The binder covers a surface of the response regulator of RpoS that runs from the edge of a strand, across an exposed and partly hydrophobic helix, to a loop near the C-terminus. It is a 74-residue minibinder with a long N-terminal loop followed by two helices. All structures and binding effects described here are predictions, and none has been measured.

Target sequence: MKKLVILVDDDPVFRYISSKMIEKVRPDFKIISFSQGKVALDFLRENYADEHLYYILLDINMPIMDGWKFLEAIEKIDFIKTEKVSIHIVSSSVDDSDIEKSKKYDLVQGFLHKPLSADRIKSIII

Starting binder sequence: GPFSSLLRNQPGPMEATREDLEDIVPYLEKTVARVAADLRRAEEKYGDPNHPKVVFYRRLLKDTKENLEFVKQQ

Backbone model:
């Protein structure tokens, strides 16, 4: 069983720092990062395996395919299972309407403000 | 341009050059300064150290400083 972290965020600084912190905290997890939601989604369609656990850290404010469009698309993929995939939305701006909207999506386990700390990474990537 | 090695759109962990790290540190230092100013403004506006906005900016400052210190040690 592989445990994978998928970072989906157009901010290269956030991707770098988060991936290095996750490597330190969870050295046994594989880390895969994407700057575009569509590319991440295509990767999952082509490479998803039921024996893996997926922890997705998802930015909302991305060009082309924003995080809401990503959530709509991934929720329609019938082979992706809620017991195998968890999504934490990560945003530099958080308001109550976004938090409430996120509750519509079964795969979403939480809504977090950037930047991520080591303690937060430990709590969400198990 | 700055951060150019970090812009690849491929699976796998990001690798940074020494030049990328030299750009990230001052960027984060500016972010720390901006968040510190936001915290002071929230403290002045609300006057209560336990107000949710003050608590939010205090945590944001703490986490931003942690990220800066982490990058400096790479």
């Amino acid at each position: 069983m592989k445990k994978l972290v998928i970072l989906v965020d157009d901010d290269p600084v956030f991707r770098y720092i988060s991936s290095k912190m996750i490597e330190k905290v969870r050295p046994d997890f594989k880390i895969i990062s994407f700057s575009q939601g569509k590319v991440a989604l295509d990767f999952l369609r082509e490479n998803y395996a039921d024996e893996h656990l997926y922890y997705i850290l998802l930015d909302i404010n991305m060009p082309i395919m924003d995080g809401w469009k990503f959530l709509e698309a991934i929720e329609k993929i019938d082979f992706i299972k809620t017991e195998k995939v968890s999504i934490h939305i990560v945003s530099s701006s958080v308001d109550d309407s976004d938090i409430e909207k996120s509750k519509k999506y079964d795969l979403v386990q939480g809504f977090l403000h950037k930047p991520l700390s080591a303690d937060r990474i430990k709590s969400i990537i198990i | 341009g700055p951060f150019s090695s970090l812009l690849r759109n491929q699976p796998g962990p990001m690798e940074a050059t020494r030049e990328d790290l030299e750009d990230i540190v001052p960027y984060l230092e500016k972010t720390v300064a901006r968040v510190a100013a936001d915290l002071r403004r929230a403290e002045e506006k609300y006057g209560d150290p336990n107000h949710p906005k003050v608590v939010f900016y205090r945590r944001l400052l703490k986490d931003t400083k942690e990220n800066l210190e982490f990058v400096k040690q790479q």

Each variant is made from the best design so far and compared with it. Mutations are always in the binder.

Changing tyrosine 27 to tryptophan and phenylalanine 70 to tyrosine gives a variant that ranks far worse than the start. Originally, binder Tyr27 rests on target Val13, and binder Phe70 lies against target Lys20 and Met21. Both replacements are larger, but the variant has no reliably modelled placement, so neither can be singled out.

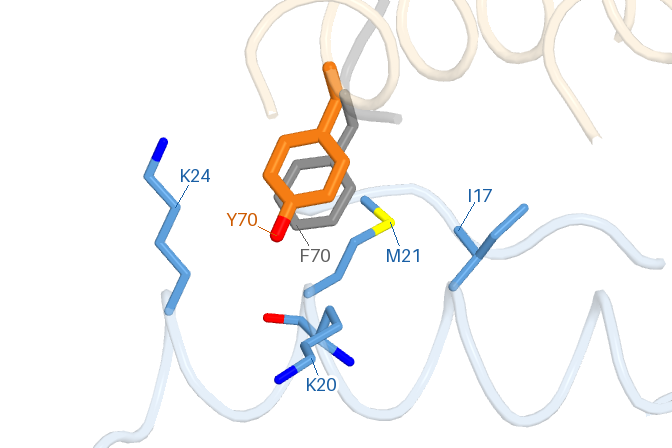
Phenylalanine 70 to tyrosine, with the old side chain gray, the new one orange, and target Ile17, Lys20, Met21 and Lys24 blue. Dashes in these pictures mark polar contacts in a single prediction; the text goes by what most predictions agree on, which may be fewer bonds.

Glycine 12 to phenylalanine, together with glutamate 66 to phenylalanine, scores far below the start. Binder Gly12 only grazes the target strand from Ile31 to Ser33, while binder Glu66 meets target Ser117 and hydrogen bonds to the backbone of Ala118. A phenyl ring cannot make that bond, which may be one reason no dependable complex emerges.

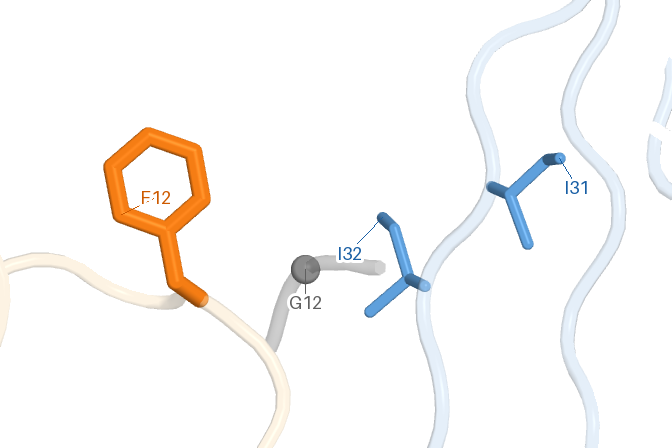
Glycine 12 to phenylalanine, beside target Ile31 and Ile32.

Arginine 59 to methionine with asparagine 67 to tyrosine is expected to reduce affinity. Methionine removes a positive charge near target Arg120, which should be favorable in principle. However, binder Tyr67 loses the asparagine's hydrogen bond to the backbone of target Leu116, although it keeps target Ile17 and Pro115 and reaches Met21. The binder shifts, and its Tyr27 leaves target Val13. The added packing may not repay the lost bond.

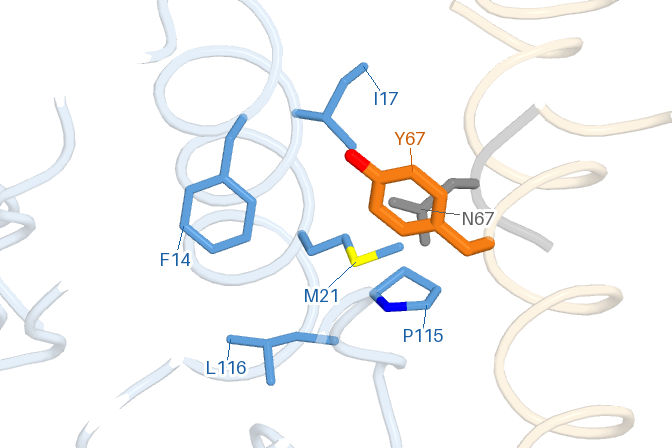
Asparagine 67 to tyrosine, among target Ile17, Met21, Pro115 and Leu116.

With asparagine 9 to histidine and leucine 60 to aspartate, the design ranks far worse. Binder Asn9 normally hydrogen bonds to target Ser35, and binder Leu60 leans on target His113. Putting a charge at a packing position could be costly, though the variant's position is too uncertain to show this.

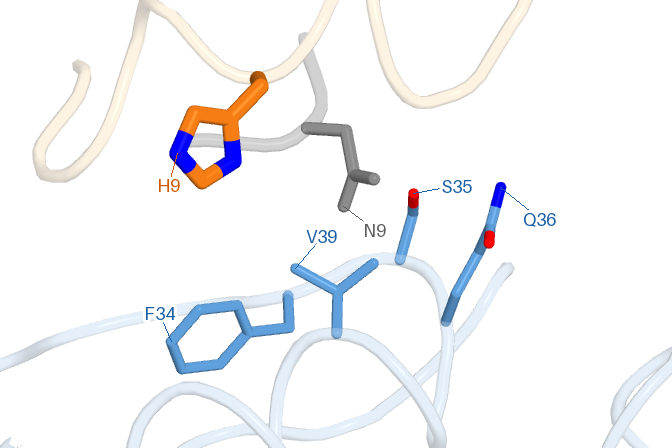
Asparagine 9 to histidine, near target Phe34, Ser35 and Gln36.

A large drop in affinity is predicted for proline 13 to lysine plus glutamate 66 to threonine. Binder Pro13 hardly meets target Glu23, but its ring may shape the binder's loop. Threonine is probably too short to reach the backbone of target Ala118 as glutamate does. Without a trustworthy model of the complex, both explanations remain open.

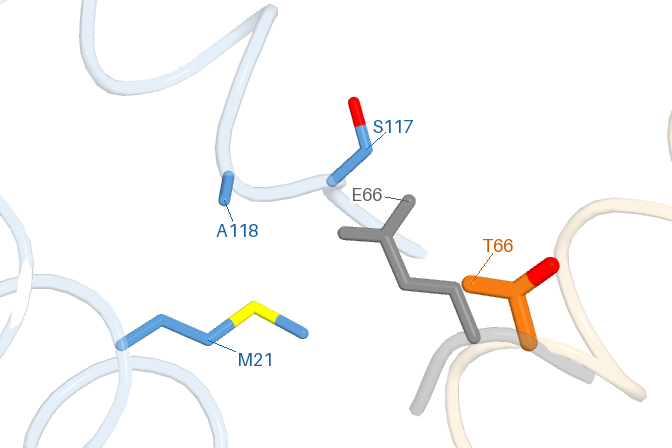
Glutamate 66 to threonine, near target Met21, Ser117 and Ala118.

Isoleucine 24 to lysine and valine 71 to isoleucine together score below the start. Binder Lys24 forms a salt bridge with target Asp11 and still touches Val13, but gives up target Tyr16. Binder Ile71 sits on target Ile17 as valine did. The binder moves, and its loop loses contacts with target Pro12, Val13 and Ser35, suggesting that the salt bridge is a poor trade for hydrophobic packing here.

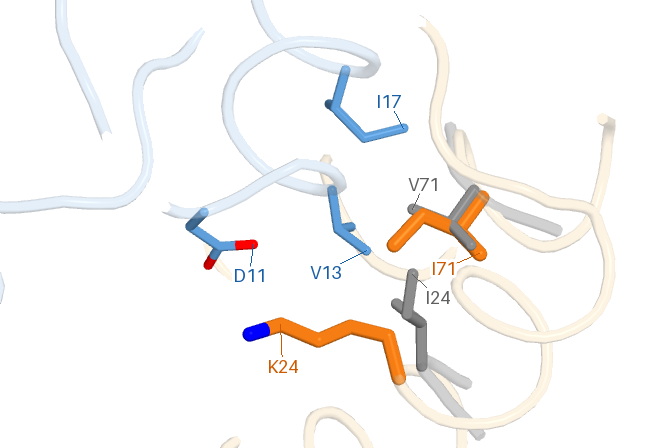
Isoleucine 24 to lysine and valine 71 to isoleucine, with target Asp11, Val13 and Ile17.

The variant carrying tyrosine 27 to valine and glutamate 66 to tyrosine ranks far worse. It removes both the ring that covers target Val13 and the carboxylate that engages the backbone of target Ala118. Either loss could matter, and the model settles on no clear arrangement.

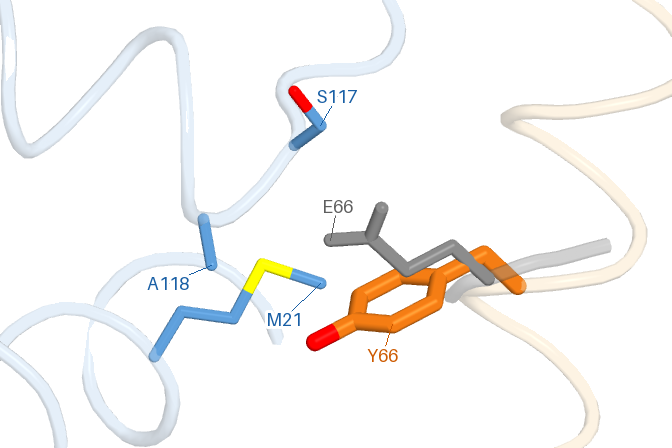
Glutamate 66 to tyrosine, near target Met21, Ser117 and Ala118.

Mutating leucine 6 to phenylalanine and phenylalanine 70 to methionine is expected to reduce affinity sharply. Binder Leu6 fits against target Pro12 and Tyr16, and binder Phe70 offers a flat face to target Lys20 and Met21. Both positions stay hydrophobic, so shape may matter, but there are no reliable new contacts to confirm it.

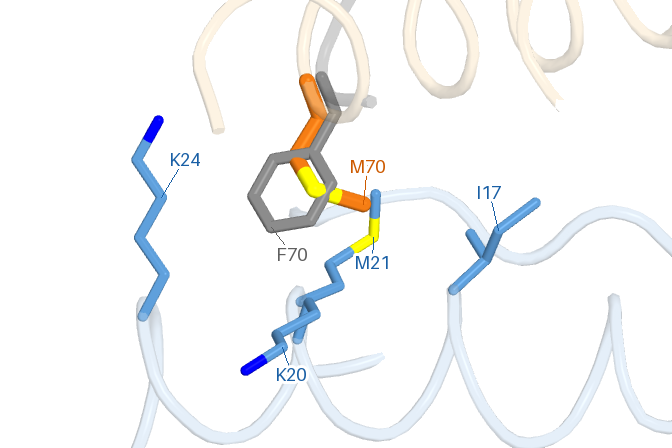
Phenylalanine 70 to methionine, beside target Ile17, Lys20, Met21 and Lys24.

Glycine 12 to tyrosine with phenylalanine 56 to serine scores far below the start. Serine removes the ring that rests on target His113, while tyrosine adds bulk where the binder's loop passes the target strand. The complex cannot be modelled with confidence, and the two effects cannot be separated.

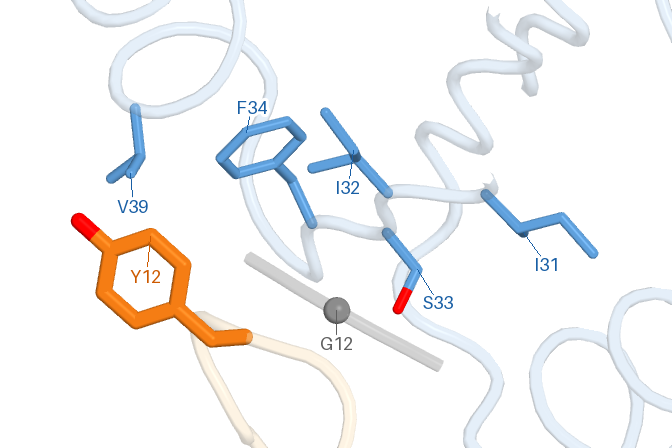
Glycine 12 to tyrosine, along target Ile31 to Phe34.

Pairing glycine 12 to isoleucine with glutamate 15 to tryptophan also ranks far worse. Tryptophan cannot keep the salt bridge from binder Glu15 to target Lys20, and no convincing placement is found. Every replacement of binder Gly12 has fared badly, hinting that the loop needs a small or flexible residue there, although each comes with another mutation.

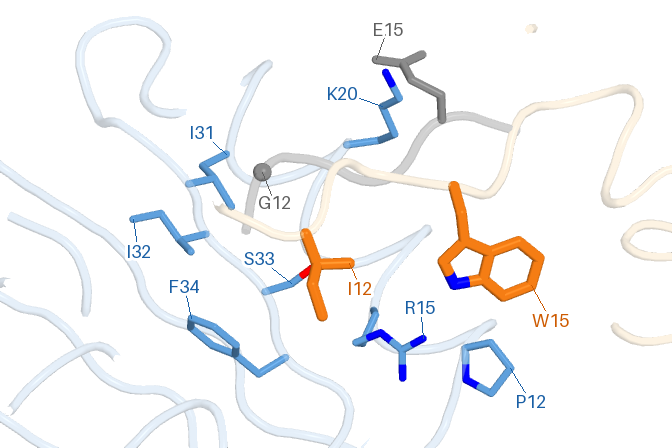
Glycine 12 to isoleucine and glutamate 15 to tryptophan, with target Arg15, Lys20 and Ile31 to Phe34.

Proline 11 to phenylalanine plus phenylalanine 56 to tyrosine ranks worse. Binder Phe11 keeps target Phe34 and adds Ile32 and Phe43, while binder Tyr56 reaches target Val94 as well as His113. Meanwhile, binder Leu60 comes off target His113. With so much packing gained, the contacts do not readily explain the decline.

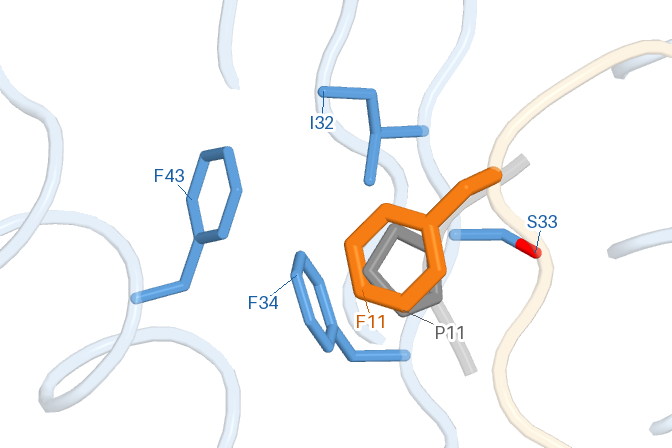
Proline 11 to phenylalanine, beside target Ile32, Phe34 and Phe43.

Lower affinity is expected from asparagine 9 to arginine combined with phenylalanine 56 to isoleucine. Binder Arg9 finds no lasting partner in place of the hydrogen bonding to target Ser35. Binder Ile56 touches target Val94 instead of His113, which may be better served by an aromatic neighbor.

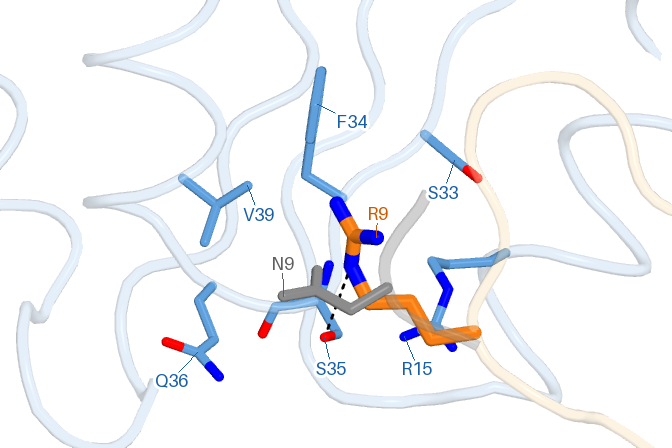
Asparagine 9 to arginine, near target Arg15 and Ser33 to Gln36.

Leucine 7 to asparagine with isoleucine 24 to leucine ranks better than the start. Binder Asn7 lets go of target Pro12 and has no stable contact in this variant. Binder Leu24 keeps target Val13 and Tyr16 and now also reaches Ile17. Leucine branches farther from the backbone than isoleucine, which plausibly fits this hydrophobic patch better, though its effect is not isolated. Both mutations are carried forward.

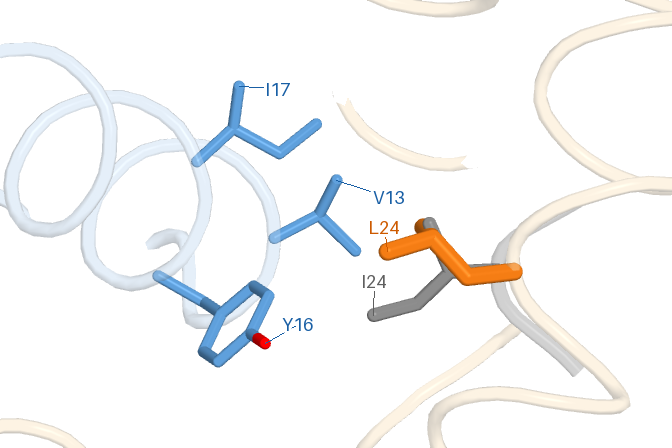
Isoleucine 24 to leucine, against target Val13, Tyr16 and Ile17.

On that background, proline 11 to tyrosine and threonine 64 to tryptophan are expected to enhance affinity further. Binder Tyr11 lies on target Ile32, where proline lay on Phe34. Binder Trp64 covers target Pro115, which threonine only brushed. Aromatic rings pack well against proline, and removing the binder's own proline may help its loop follow the target strand. Either could contribute, and both join the best design so far.

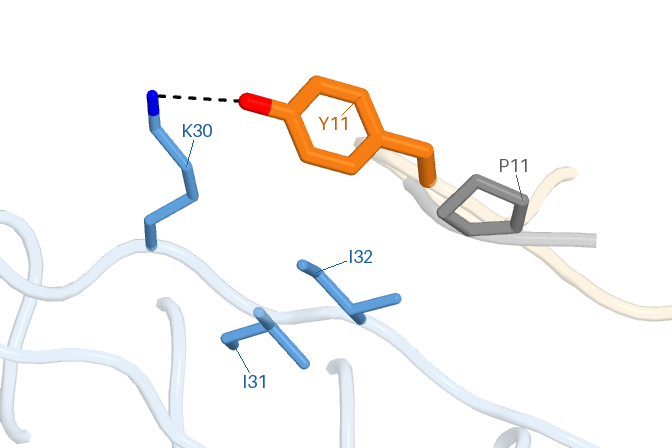
Proline 11 to tyrosine, beside target Lys30, Ile31 and Ile32.

Leucine 24 to serine with tryptophan 64 to leucine scores far below the best design so far. Binder Leu64 still meets target Pro115, but binder Ser24 retains only target Val13, losing Tyr16 and Ile17. The binder shifts, and its Leu6 leaves target Pro12 and Tyr16. As with lysine, a polar residue at position 24 seems a poor match for this patch, though the smaller residue at 64 may share the blame.

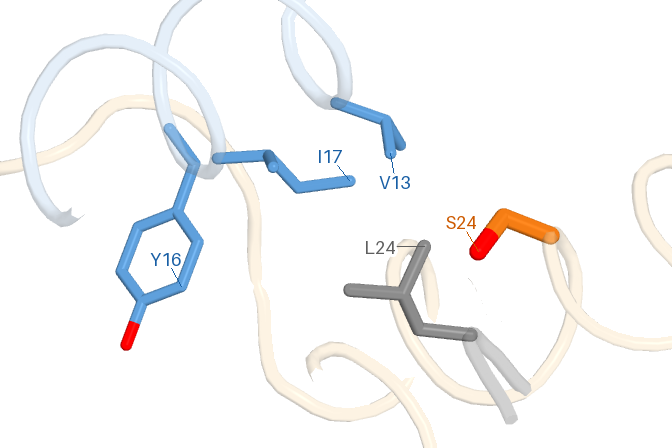
Leucine 24 to serine, against target Val13, Tyr16 and Ile17.

Arginine 8 to glutamate and asparagine 9 to leucine leave the ranking about unchanged. Unlike the unengaged arginine, binder Glu8 pairs with the backbone of target Ser35, hydrogen bonds to Gln36 and touches Val39. Binder Leu9 settles on target Phe34, which asparagine by now only skims. Binder Leu6 loses its packing on target Pro12 and Tyr16, so gains and losses may cancel. Neither mutation is kept.

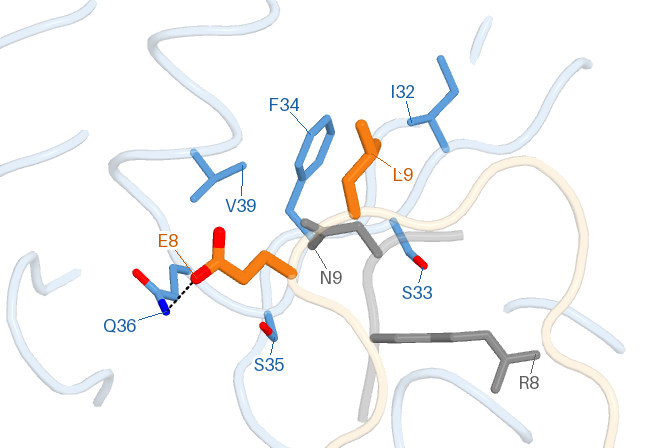
Arginine 8 to glutamate and asparagine 9 to leucine, with target Phe34, Ser35, Gln36 and Val39.

Leucine 6 to lysine with aspartate 63 to asparagine scores about level with the best design so far. Binder Lys6 loses leucine's contacts with target Pro12, Arg15 and Tyr16. Binder Asn63 stays on target Pro115 and removes a negative charge near target Asp119, but binder Arg59 loses its salt bridge to that aspartate. Relief of repulsion may offset the losses, or those contacts may count for little. The variant is not carried forward.

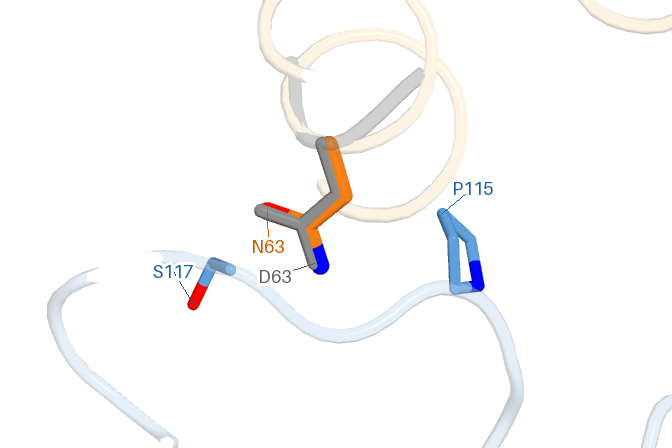
Aspartate 63 to asparagine, near target Pro115 and Ser117.

The best design overall carries leucine 7 to asparagine, proline 11 to tyrosine, isoleucine 24 to leucine and threonine 64 to tryptophan. It ranks far better than the start, and its interface is predicted with confidence.

Final binder sequence: GPFSSLNRNQYGPMEATREDLEDLVPYLEKTVARVAADLRRAEEKYGDPNHPKVVFYRRLLKDWKENLEFVKQQ

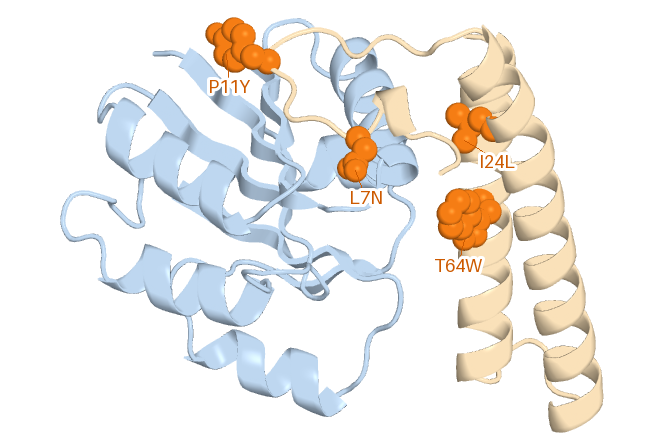
The final complex, with the target pale blue, the binder pale orange and side chains that differ from the start as orange spheres.

The predictions favor a binder that covers the target's exposed helix with hydrophobic side chains. Binder Leu24 spans target Val13, Tyr16 and Ile17, supported by binder Tyr27, Leu28 and Val71, while binder Phe70 covers target Lys20 and Met21. At the target's C-terminal loop, the favored design combines packing with backbone hydrogen bonds. Binder Phe56 and Leu60 rest on target His113, binder Trp64 rests on target Pro115, and binder Asn67 and Glu66 bond to the backbone of target Leu116 and Ala118, respectively. Along the target strand, binder Gln10 and Gly12 pair with the backbone of target Ser33 and Ile31, with binder Tyr11 on target Ile32 between them. Binder positions 6 to 9 tolerate some substitutions.

Because the mutations come in pairs, the cautions about individual positions are inferences. The predictions argue against polar residues at binder position 24, bulk at position 12, and replacing binder Phe56, Glu66, Asn67 or Phe70. They also show that extra packing or a new salt bridge need not improve a design when established contacts are lost along the way.